# Binding an exposed backbone on a bacterial DUF2442 protein

Exposed backbone groups and carboxylates are well hydrated, so a binder that covers them must replace the hydrogen bonds they make with water. The site on this bacterial DUF2442 domain-containing protein posed that problem, mixing polar loops with nonpolar side chains. All structures and binding effects described here were computed, not measured.

Target sequence: MELIPKVVQAVAGQNYSVYVYFHDGTVRLLDASPLVQKGGVFAPLQDADFFRDRLTVLNDTVAWDVDGNRDPCTCIDLDPCQLYEACPIVEDPLREAI

Starting minibinder, 71 residues: GSLRERVLEYYKERFKREEKLYIEFKNFIKGLDEEEFEEVIEELIKLFNEGYGLSAALKEIYKRYKKRFNQ

Backbone model:
């Protein structure tokens, strides 16, 4: 089975939200606050500067780059299948953002 | 496919790159008996269903099972 959705861009929104851009052209809105509330491996996300500044795409999915060296072994990443299936499609927030 | 098969295919796809994470996971599962292996896979499926990515899920699993193996 080879149909893992590919994330091409991630943009932080307000209140622990993430706009997730998929290779198929859809933009989906993640509410990461439940993950932040779990703590554990997600505890660093509670820091708003970390949440905004470390957000990136690694291995074709949403990730936070913990060490700043884009190391997939230390990142905090999310399952792209879950993101694709659970996050509602929204309008691209960057399309006419002038 | 079954959840078990989906998880195994997910790891197969992700581990094709011979990454450090793959080697660590291989060594970890080598130390598990059949019952422990099944328990780990069930927990991984739960973590993926909760949104954990591969690295995040494995970190959580190692934390839980490292305590069980330390004396």
């Amino acid at each position: 089975m080879e149909l893992i959705p590919k994330v091409v861009q991630a943009v932080a929104g307000q209140n622990y939200s993430v706009y997730v851009y998929f290779h198929d052209g859809t933009v989906r809105l993640l509410d990461a606050s439940p993950l932040v509330q779990k703590g554990g491996v997600f505890a660093p996300l509670q820091d708003a500067d970390f949440f905004r500044d470390r957000l990136t795409v690694l291995n074709d999915t949403v990730a936070w780059d913990v060490d700043g060296n884009r190391d997939p072994c230390t990142c905090i990443d999310l399952d792209p299948c879950q993101l694709y299936e659970a996050c509602p499609i929204v309008e691209d927030p960057l399309r006419e953002a002038i | 496919g079954s959840l078990r098969e989906r998880v195994l295919e997910y790891y197969k796809e992700r581990f094709k790159r011979e990454e450090k994470l793959y080697i660590e996971f291989k060594n970890f599962i080598k130390g598990l008996d059949e019952e422990e292996f099944e328990e780990v896979i069930e927990e991984l499926i739960k973590l993926f269903n909760e949104g954990y990515g591969l690295s995040a899920a494995l970190k959580e699993i190692y934390k839980r099972y490292k305590k069980r193996f330390n004396q």

Binder Gly51 and Gly53 made backbone hydrogen bonds with the backbones of target Asp79 and Asp77, respectively. At the start of binder helix 4, the backbone of residues 54 to 56 also bonded to target Asp77. Binder Tyr52 lay against target Lys38, Val41 and Phe42. Each mutant was built from, and compared with, the best design so far.

## Y10D/E19A

Y10D/E19A left predicted binding about the same and was not kept. Binder Tyr10 had only grazed target Asp79, and neither Asp10 nor either residue at position 19 made a lasting contact.

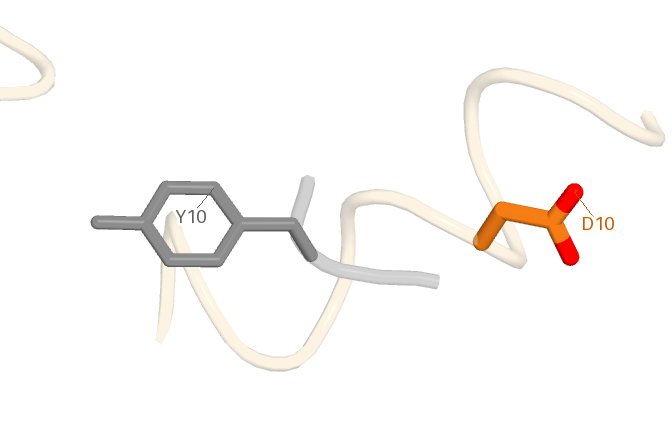
Y10D, with the old binder laid onto the new pose: the old side chain is gray, the new orange, and target residues blue, though none is close enough to appear here. Dashes in these pictures mark polar contacts in a single prediction; the text follows the consensus of the predictions, so the two can differ.

## R17Q/E19H/A56R

R17Q/E19H/A56R was strongly disfavored by the calculation, and no reliable complex emerged. Binder Ala56 had bonded to target Asp77 through its backbone. Arginine may have crowded that close approach, although the swap was not tested alone.

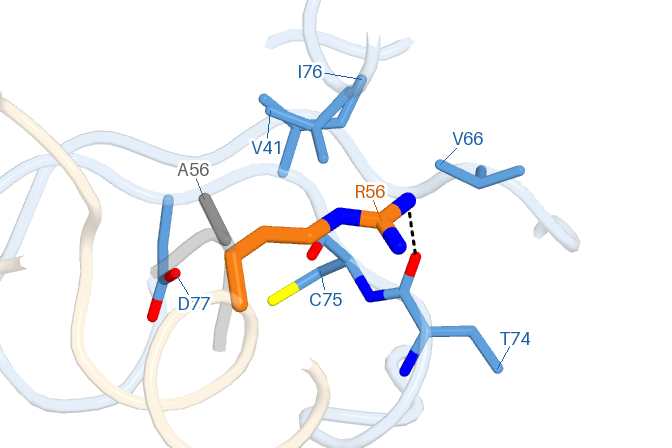
A56R beside target Val41, Val66 and Thr74 through Asp77.

## R14P/R17E/E50M/E60K

R14P/R17E/E50M/E60K was predicted to bind much more weakly, and its placement was uncertain. Met50 could not form binder Glu50's salt bridge with target Lys38, and Pro14, lacking an amide hydrogen, may have disturbed helix 1.

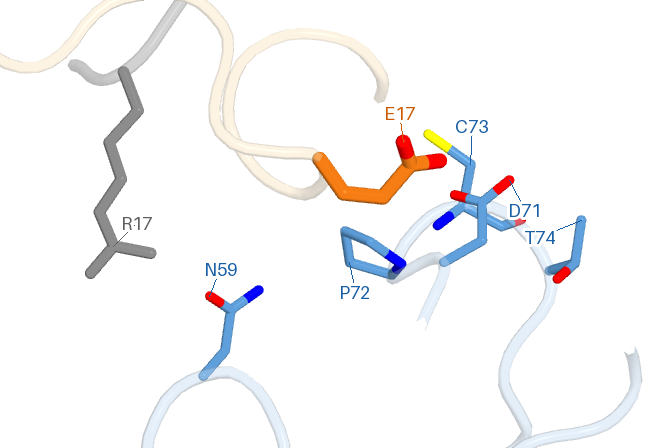
R17E laid onto the earlier pose, near target Asn59 and Asp71 through Thr74.

## R17E/N49K/S55V/A57L

R17E/N49K/S55V/A57L was predicted to bind much more tightly and became the best design so far. Binder Ser55 had hydrogen-bonded to the backbone of target Pro72, Cys73 and Cys75. Val55 instead nestled against target Cys73, Thr74, Cys75 and Asp77, keeping its backbone bond to Asp77. Nonpolar packing plausibly repaid more than hydroxyl bonds that compete with water.

The other swapped residues made little or no target contact, but the credit could not be divided. Elsewhere, binder Tyr10 gained a hydrogen bond to target Asp79 and contact with Cys81, while binder Arg14 settled against target Pro80.

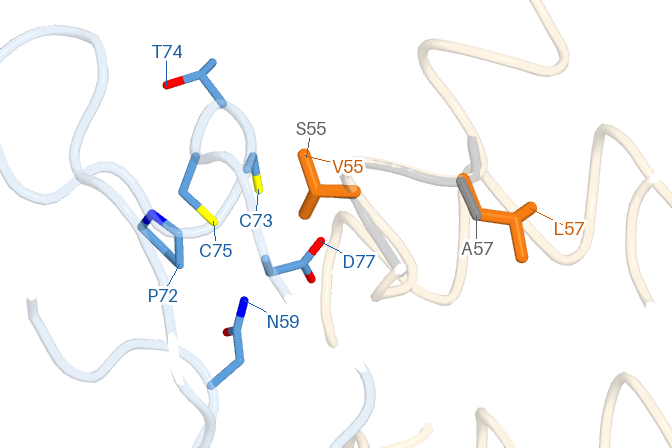
S55V/A57L with target Asn59, Pro72 through Cys75, and Asp77.

## K30N/E43D/L54A

The calculation favored K30N/E43D/L54A, and all three swaps were carried forward. Only binder position 54 engaged the target, bonding to Asp77 through its backbone as either leucine or alanine. The smaller side chain may have let the helices settle differently: binder Glu18 and Leu21 gained packing against target Cys73, although binder Val55 lost it.

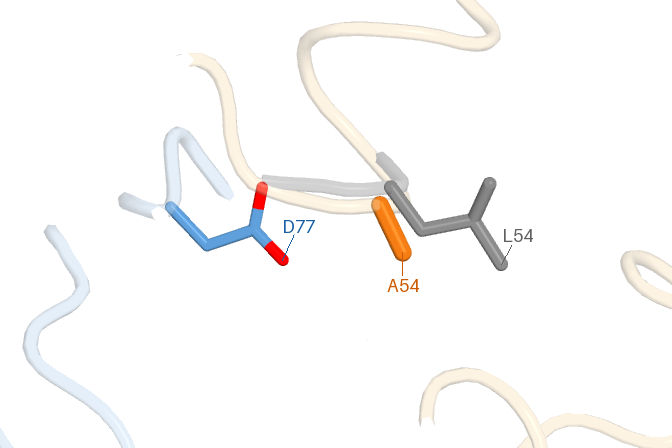
L54A beside target Asp77.

## K49N/G51P/A54L/V55S

Much weaker binding was predicted for K49N/G51P/A54L/V55S, which reversed three accepted swaps. Binder Ser55 traded valine's packing for hydrogen bonds to the target backbone, and binder Tyr10 lost target Ile4, Asp79 and Cys81. Pro51 kept the backbone bond to target Asp79 and added contact with Leu35, so the reversions may have mattered as much as the proline.

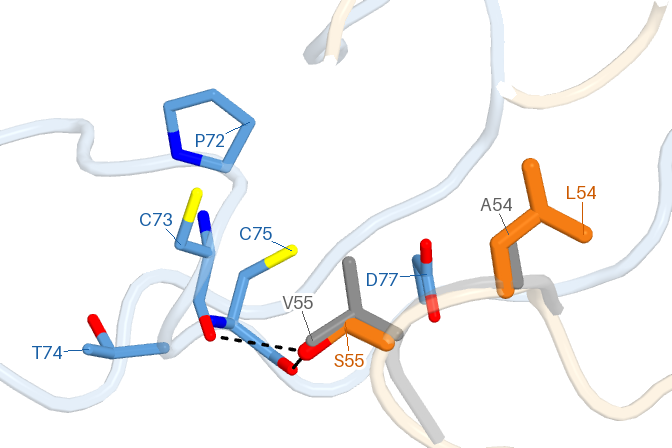
V55S/A54L with target Pro72 through Cys75 and Asp77.

## E18Q/V55M

E18Q/V55M made no appreciable difference to predicted binding and was set aside. Binder Gln18 preserved glutamate's hydrogen bond to target Asn59 and its packing against Pro72 and Cys73. Met55 kept valine's contacts and also reached target Pro72 and Cys73, suggesting room for a longer nonpolar side chain.

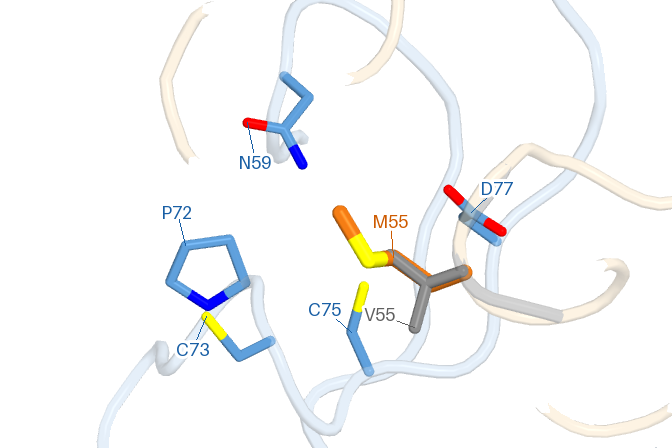
V55M among target Asn59, Pro72, Cys73, Cys75 and Asp77.

## V55S/K59I

The calculation strongly disfavored V55S/K59I. Serine again hydrogen-bonded to the target loop. Binder Ile59 touched target Val41 and Thr74 but lacked lysine's amino group, which had bonded to the backbone of Thr74 and Cys75. Binder Tyr10 also lost its packing. Either swap could have been responsible.

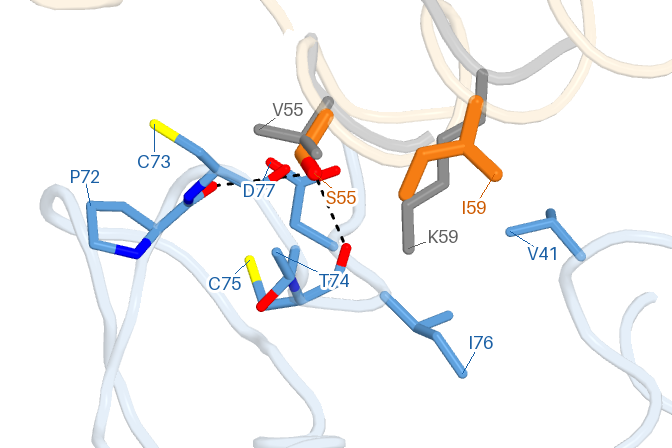
V55S/K59I with target Val41 and Pro72 through Asp77.

## Y10M/E50Y/G51I/K59V

Y10M/E50Y/G51I/K59V was predicted to bind far more weakly, with no dependable binding geometry. It removed the binder side chains that had bonded to target Asp79, Lys38, Thr74 and Cys75, and replaced a flexible loop glycine with branched isoleucine. Any of these changes might have contributed.

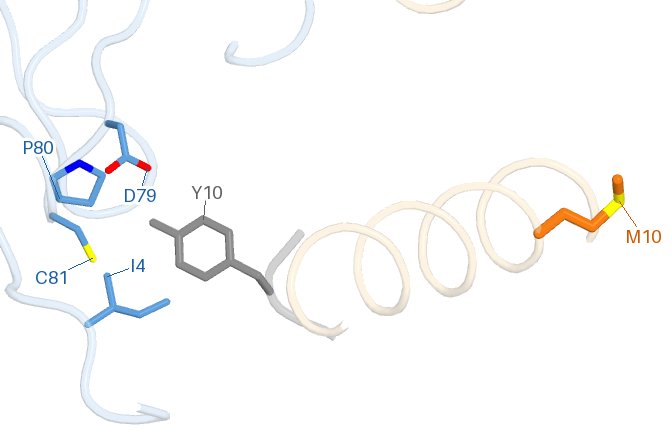
Y10M laid onto the earlier pose, near target Ile4, Asp79, Pro80 and Cys81.

## R14P/F48H/G53Y

R14P/F48H/G53Y was heavily disfavored by the calculation. Binder Tyr53 spread across target Thr61 and Asp77 through Pro80, and His48 hydrogen-bonded to target Asp79 in place of phenylalanine's packing. However, Pro14 gave up arginine's contacts with target Ile4 and Pro80, and binder Tyr10 disengaged. The new contacts apparently failed to offset a loosened helix 1.

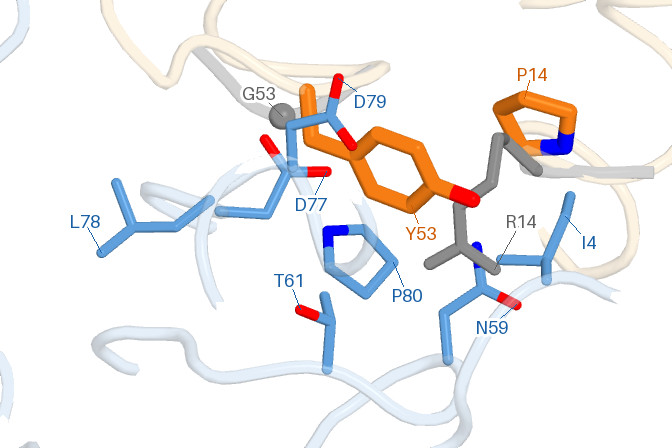
G53Y/R14P with target Ile4, Asn59, Thr61 and Asp77 through Pro80.

## R14V/K49L/G51P

For R14V/K49L/G51P, predicted binding was much weaker, and the binder could not be placed reliably. Val14 probably lacked the reach of binder Arg14, which had spanned target Ile4, Pro80 and the Asn59 backbone. Pro51 may also have constrained the binder loop.

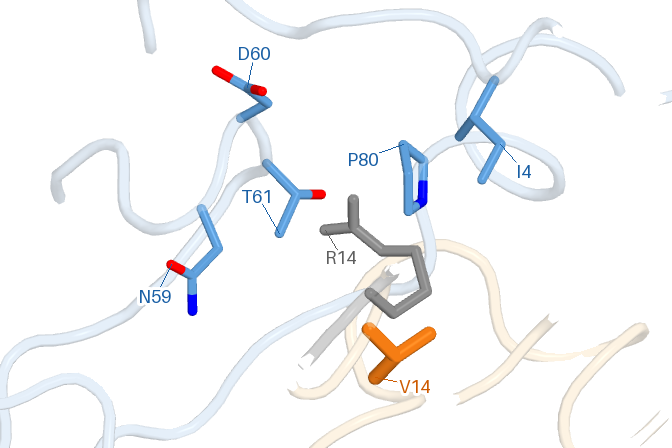
R14V laid onto the earlier pose, near target Ile4, Asn59 through Thr61, and Pro80.

## Y52D/V55N/A56P

Y52D/V55N/A56P was strongly disfavored by the calculation, leaving no trustworthy complex to inspect. Two of the binder's packing side chains became small polar ones. Proline also removed the amide hydrogen with which binder Ala56 had probably bonded to target Asp77.

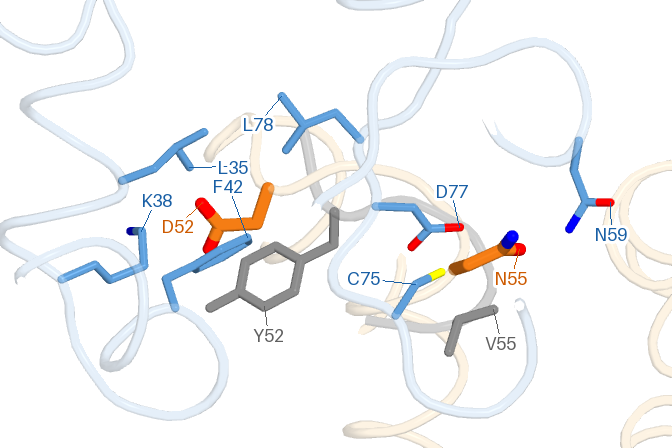
Y52D/V55N laid onto the earlier pose, near target Leu35, Lys38, Phe42, Cys75 and Asp77.

## E18N/K49E/G51D/Q71A

E18N/K49E/G51D/Q71A was predicted to bind much more weakly. The contacts largely survived and did not explain the size of the loss. Repulsion was one possibility: binder Glu49 and Asp51 added negative charge near target Asp79, while binder Lys16 came close to target Lys6.

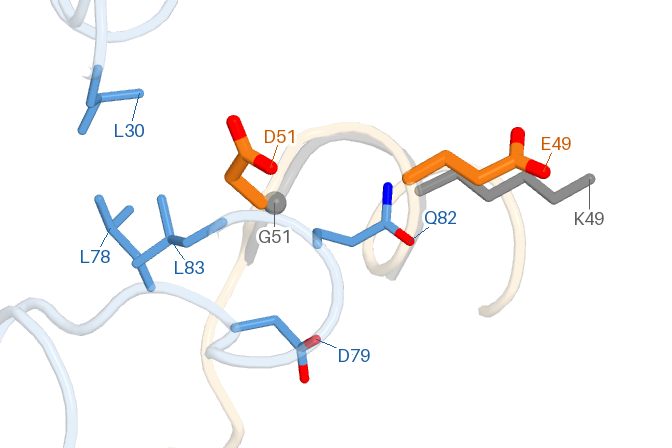
G51D/K49E with target Leu30, Leu78, Asp79, Gln82 and Leu83.

## F48Y/K59Y

The calculation disfavored F48Y/K59Y. Binder Tyr48 retained packing against target Asp79 and Gln82, while Tyr59 exchanged lysine's contacts for a bond to the target Cys73 backbone. Binder Arg14 gained a salt bridge with target Asp79, but binder Tyr10 lost its contacts, perhaps a poor trade.

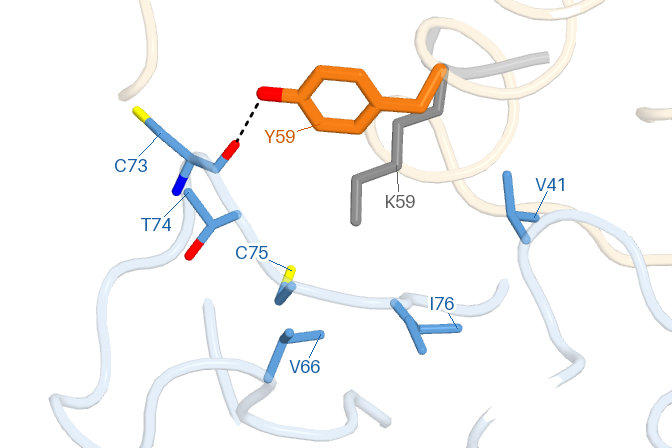
K59Y beside target Val41, Val66 and Cys73 through Ile76.

## R14A/F48Y/Y52H/A54L

Far weaker binding was predicted for R14A/F48Y/Y52H/A54L, whose bound arrangement remained uncertain. Ala14 lacked arginine's reach, and His52 offered a smaller, more polar ring to target Val41 and Phe42. Both could have cost packing, and Leu54 undid an accepted swap.

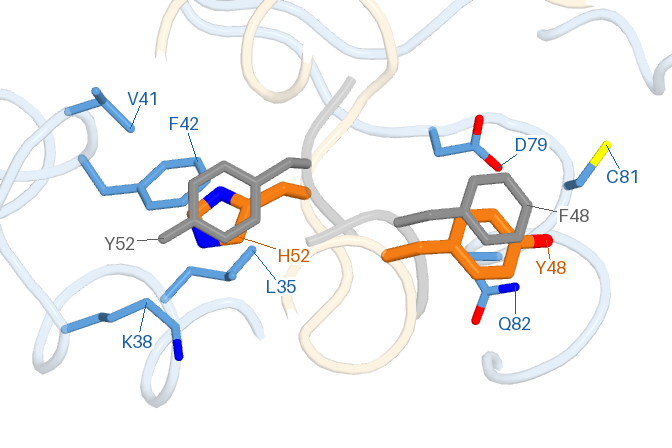
Y52H/F48Y laid onto the earlier pose, near target Lys38, Val41, Phe42, Asp79 and Gln82.

## E13K/E18R/F48I/K59F

E13K/E18R/F48I/K59F was predicted to bind more weakly. Binder Lys13 still touched target Ile4, and Arg18 bonded to the target Pro72 backbone instead of Asn59. The likelier costs lay with Ile48, which only brushed target Gln82, and Phe59, which rested on target Thr74 without lysine's hydrogen bonds.

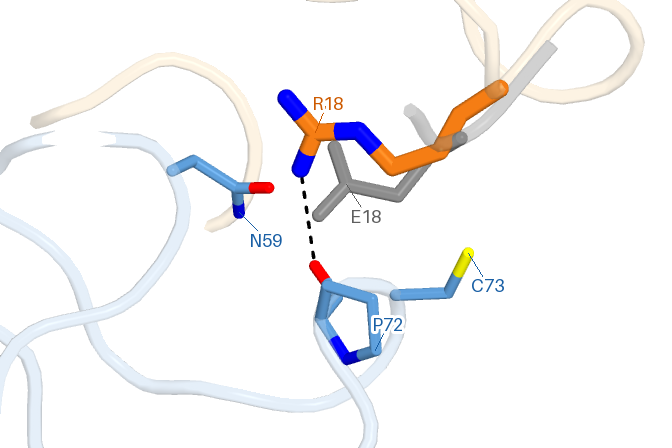
E18R with target Asn59, Pro72 and Cys73.

## F15L/E18A

F15L/E18A was predicted to bind more tightly and was kept. Binder position 15 made no lasting contact before or after. Ala18 retained packing against target Cys73 but lost Pro72 and the Asn59 bond, and binder Lys59 lost contacts with target Thr74 and Cys75. The contacts therefore did not explain the gain.

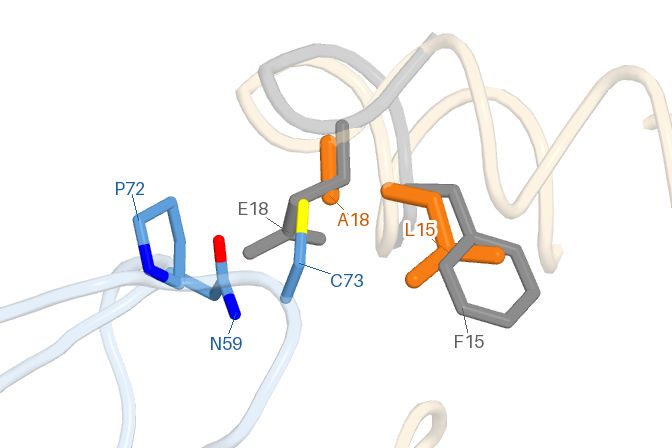
E18A/F15L near target Asn59, Pro72 and Cys73.

## The resulting design

The overall best design carried F15L/R17E/E18A/K30N/E43D/N49K/L54A/S55V/A57L. It was predicted to bind much more tightly than the start, through a confidently modelled interface.

Final sequence: GSLRERVLEYYKERLKEAEKLYIEFKNFINGLDEEEFEEVIEDLIKLFKEGYGAVALLKEIYKRYKKRFNQ

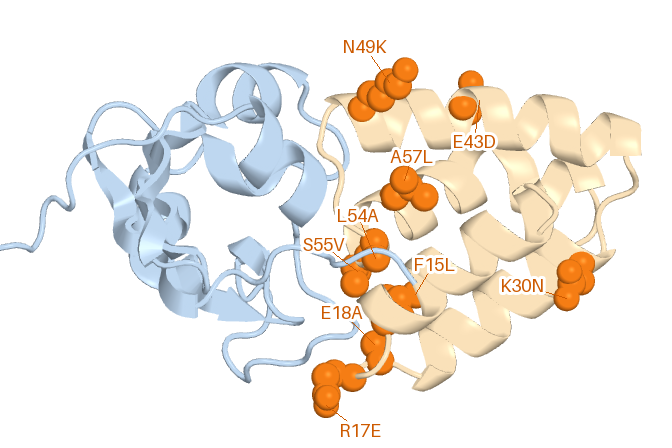
The final complex, with the target pale blue, the binder pale orange, and side chains that differ from the start as orange spheres.

## What the predictions favored

The favored designs held target Asp77 and Asp79 through the backbone of binder residues 51 and 53 to 56, with glycine at 51 and 53 and alanine at 54 and 56. Nonpolar packing surrounded these bonds. Binder Tyr52 covered target Lys38, Val41 and Phe42, binder Phe48 met target Asp79 and Gln82, and valine at 55 lay against target Cys75 and Asp77, with methionine apparently tolerated.

On the flanks, binder Tyr10 and Arg14 combined packing with hydrogen bonding, and Glu50 paired with target Lys38. Every mutant replacing binder Lys59 was disfavored, whereas position 18 needed no more than alanine.

The predictions argued against serine at binder position 55, bulk or proline at 51, 53 and 56, added acids at 49 and 51, and loss of Arg14. Because the swaps always came in groups, each single-position preference remained an inference.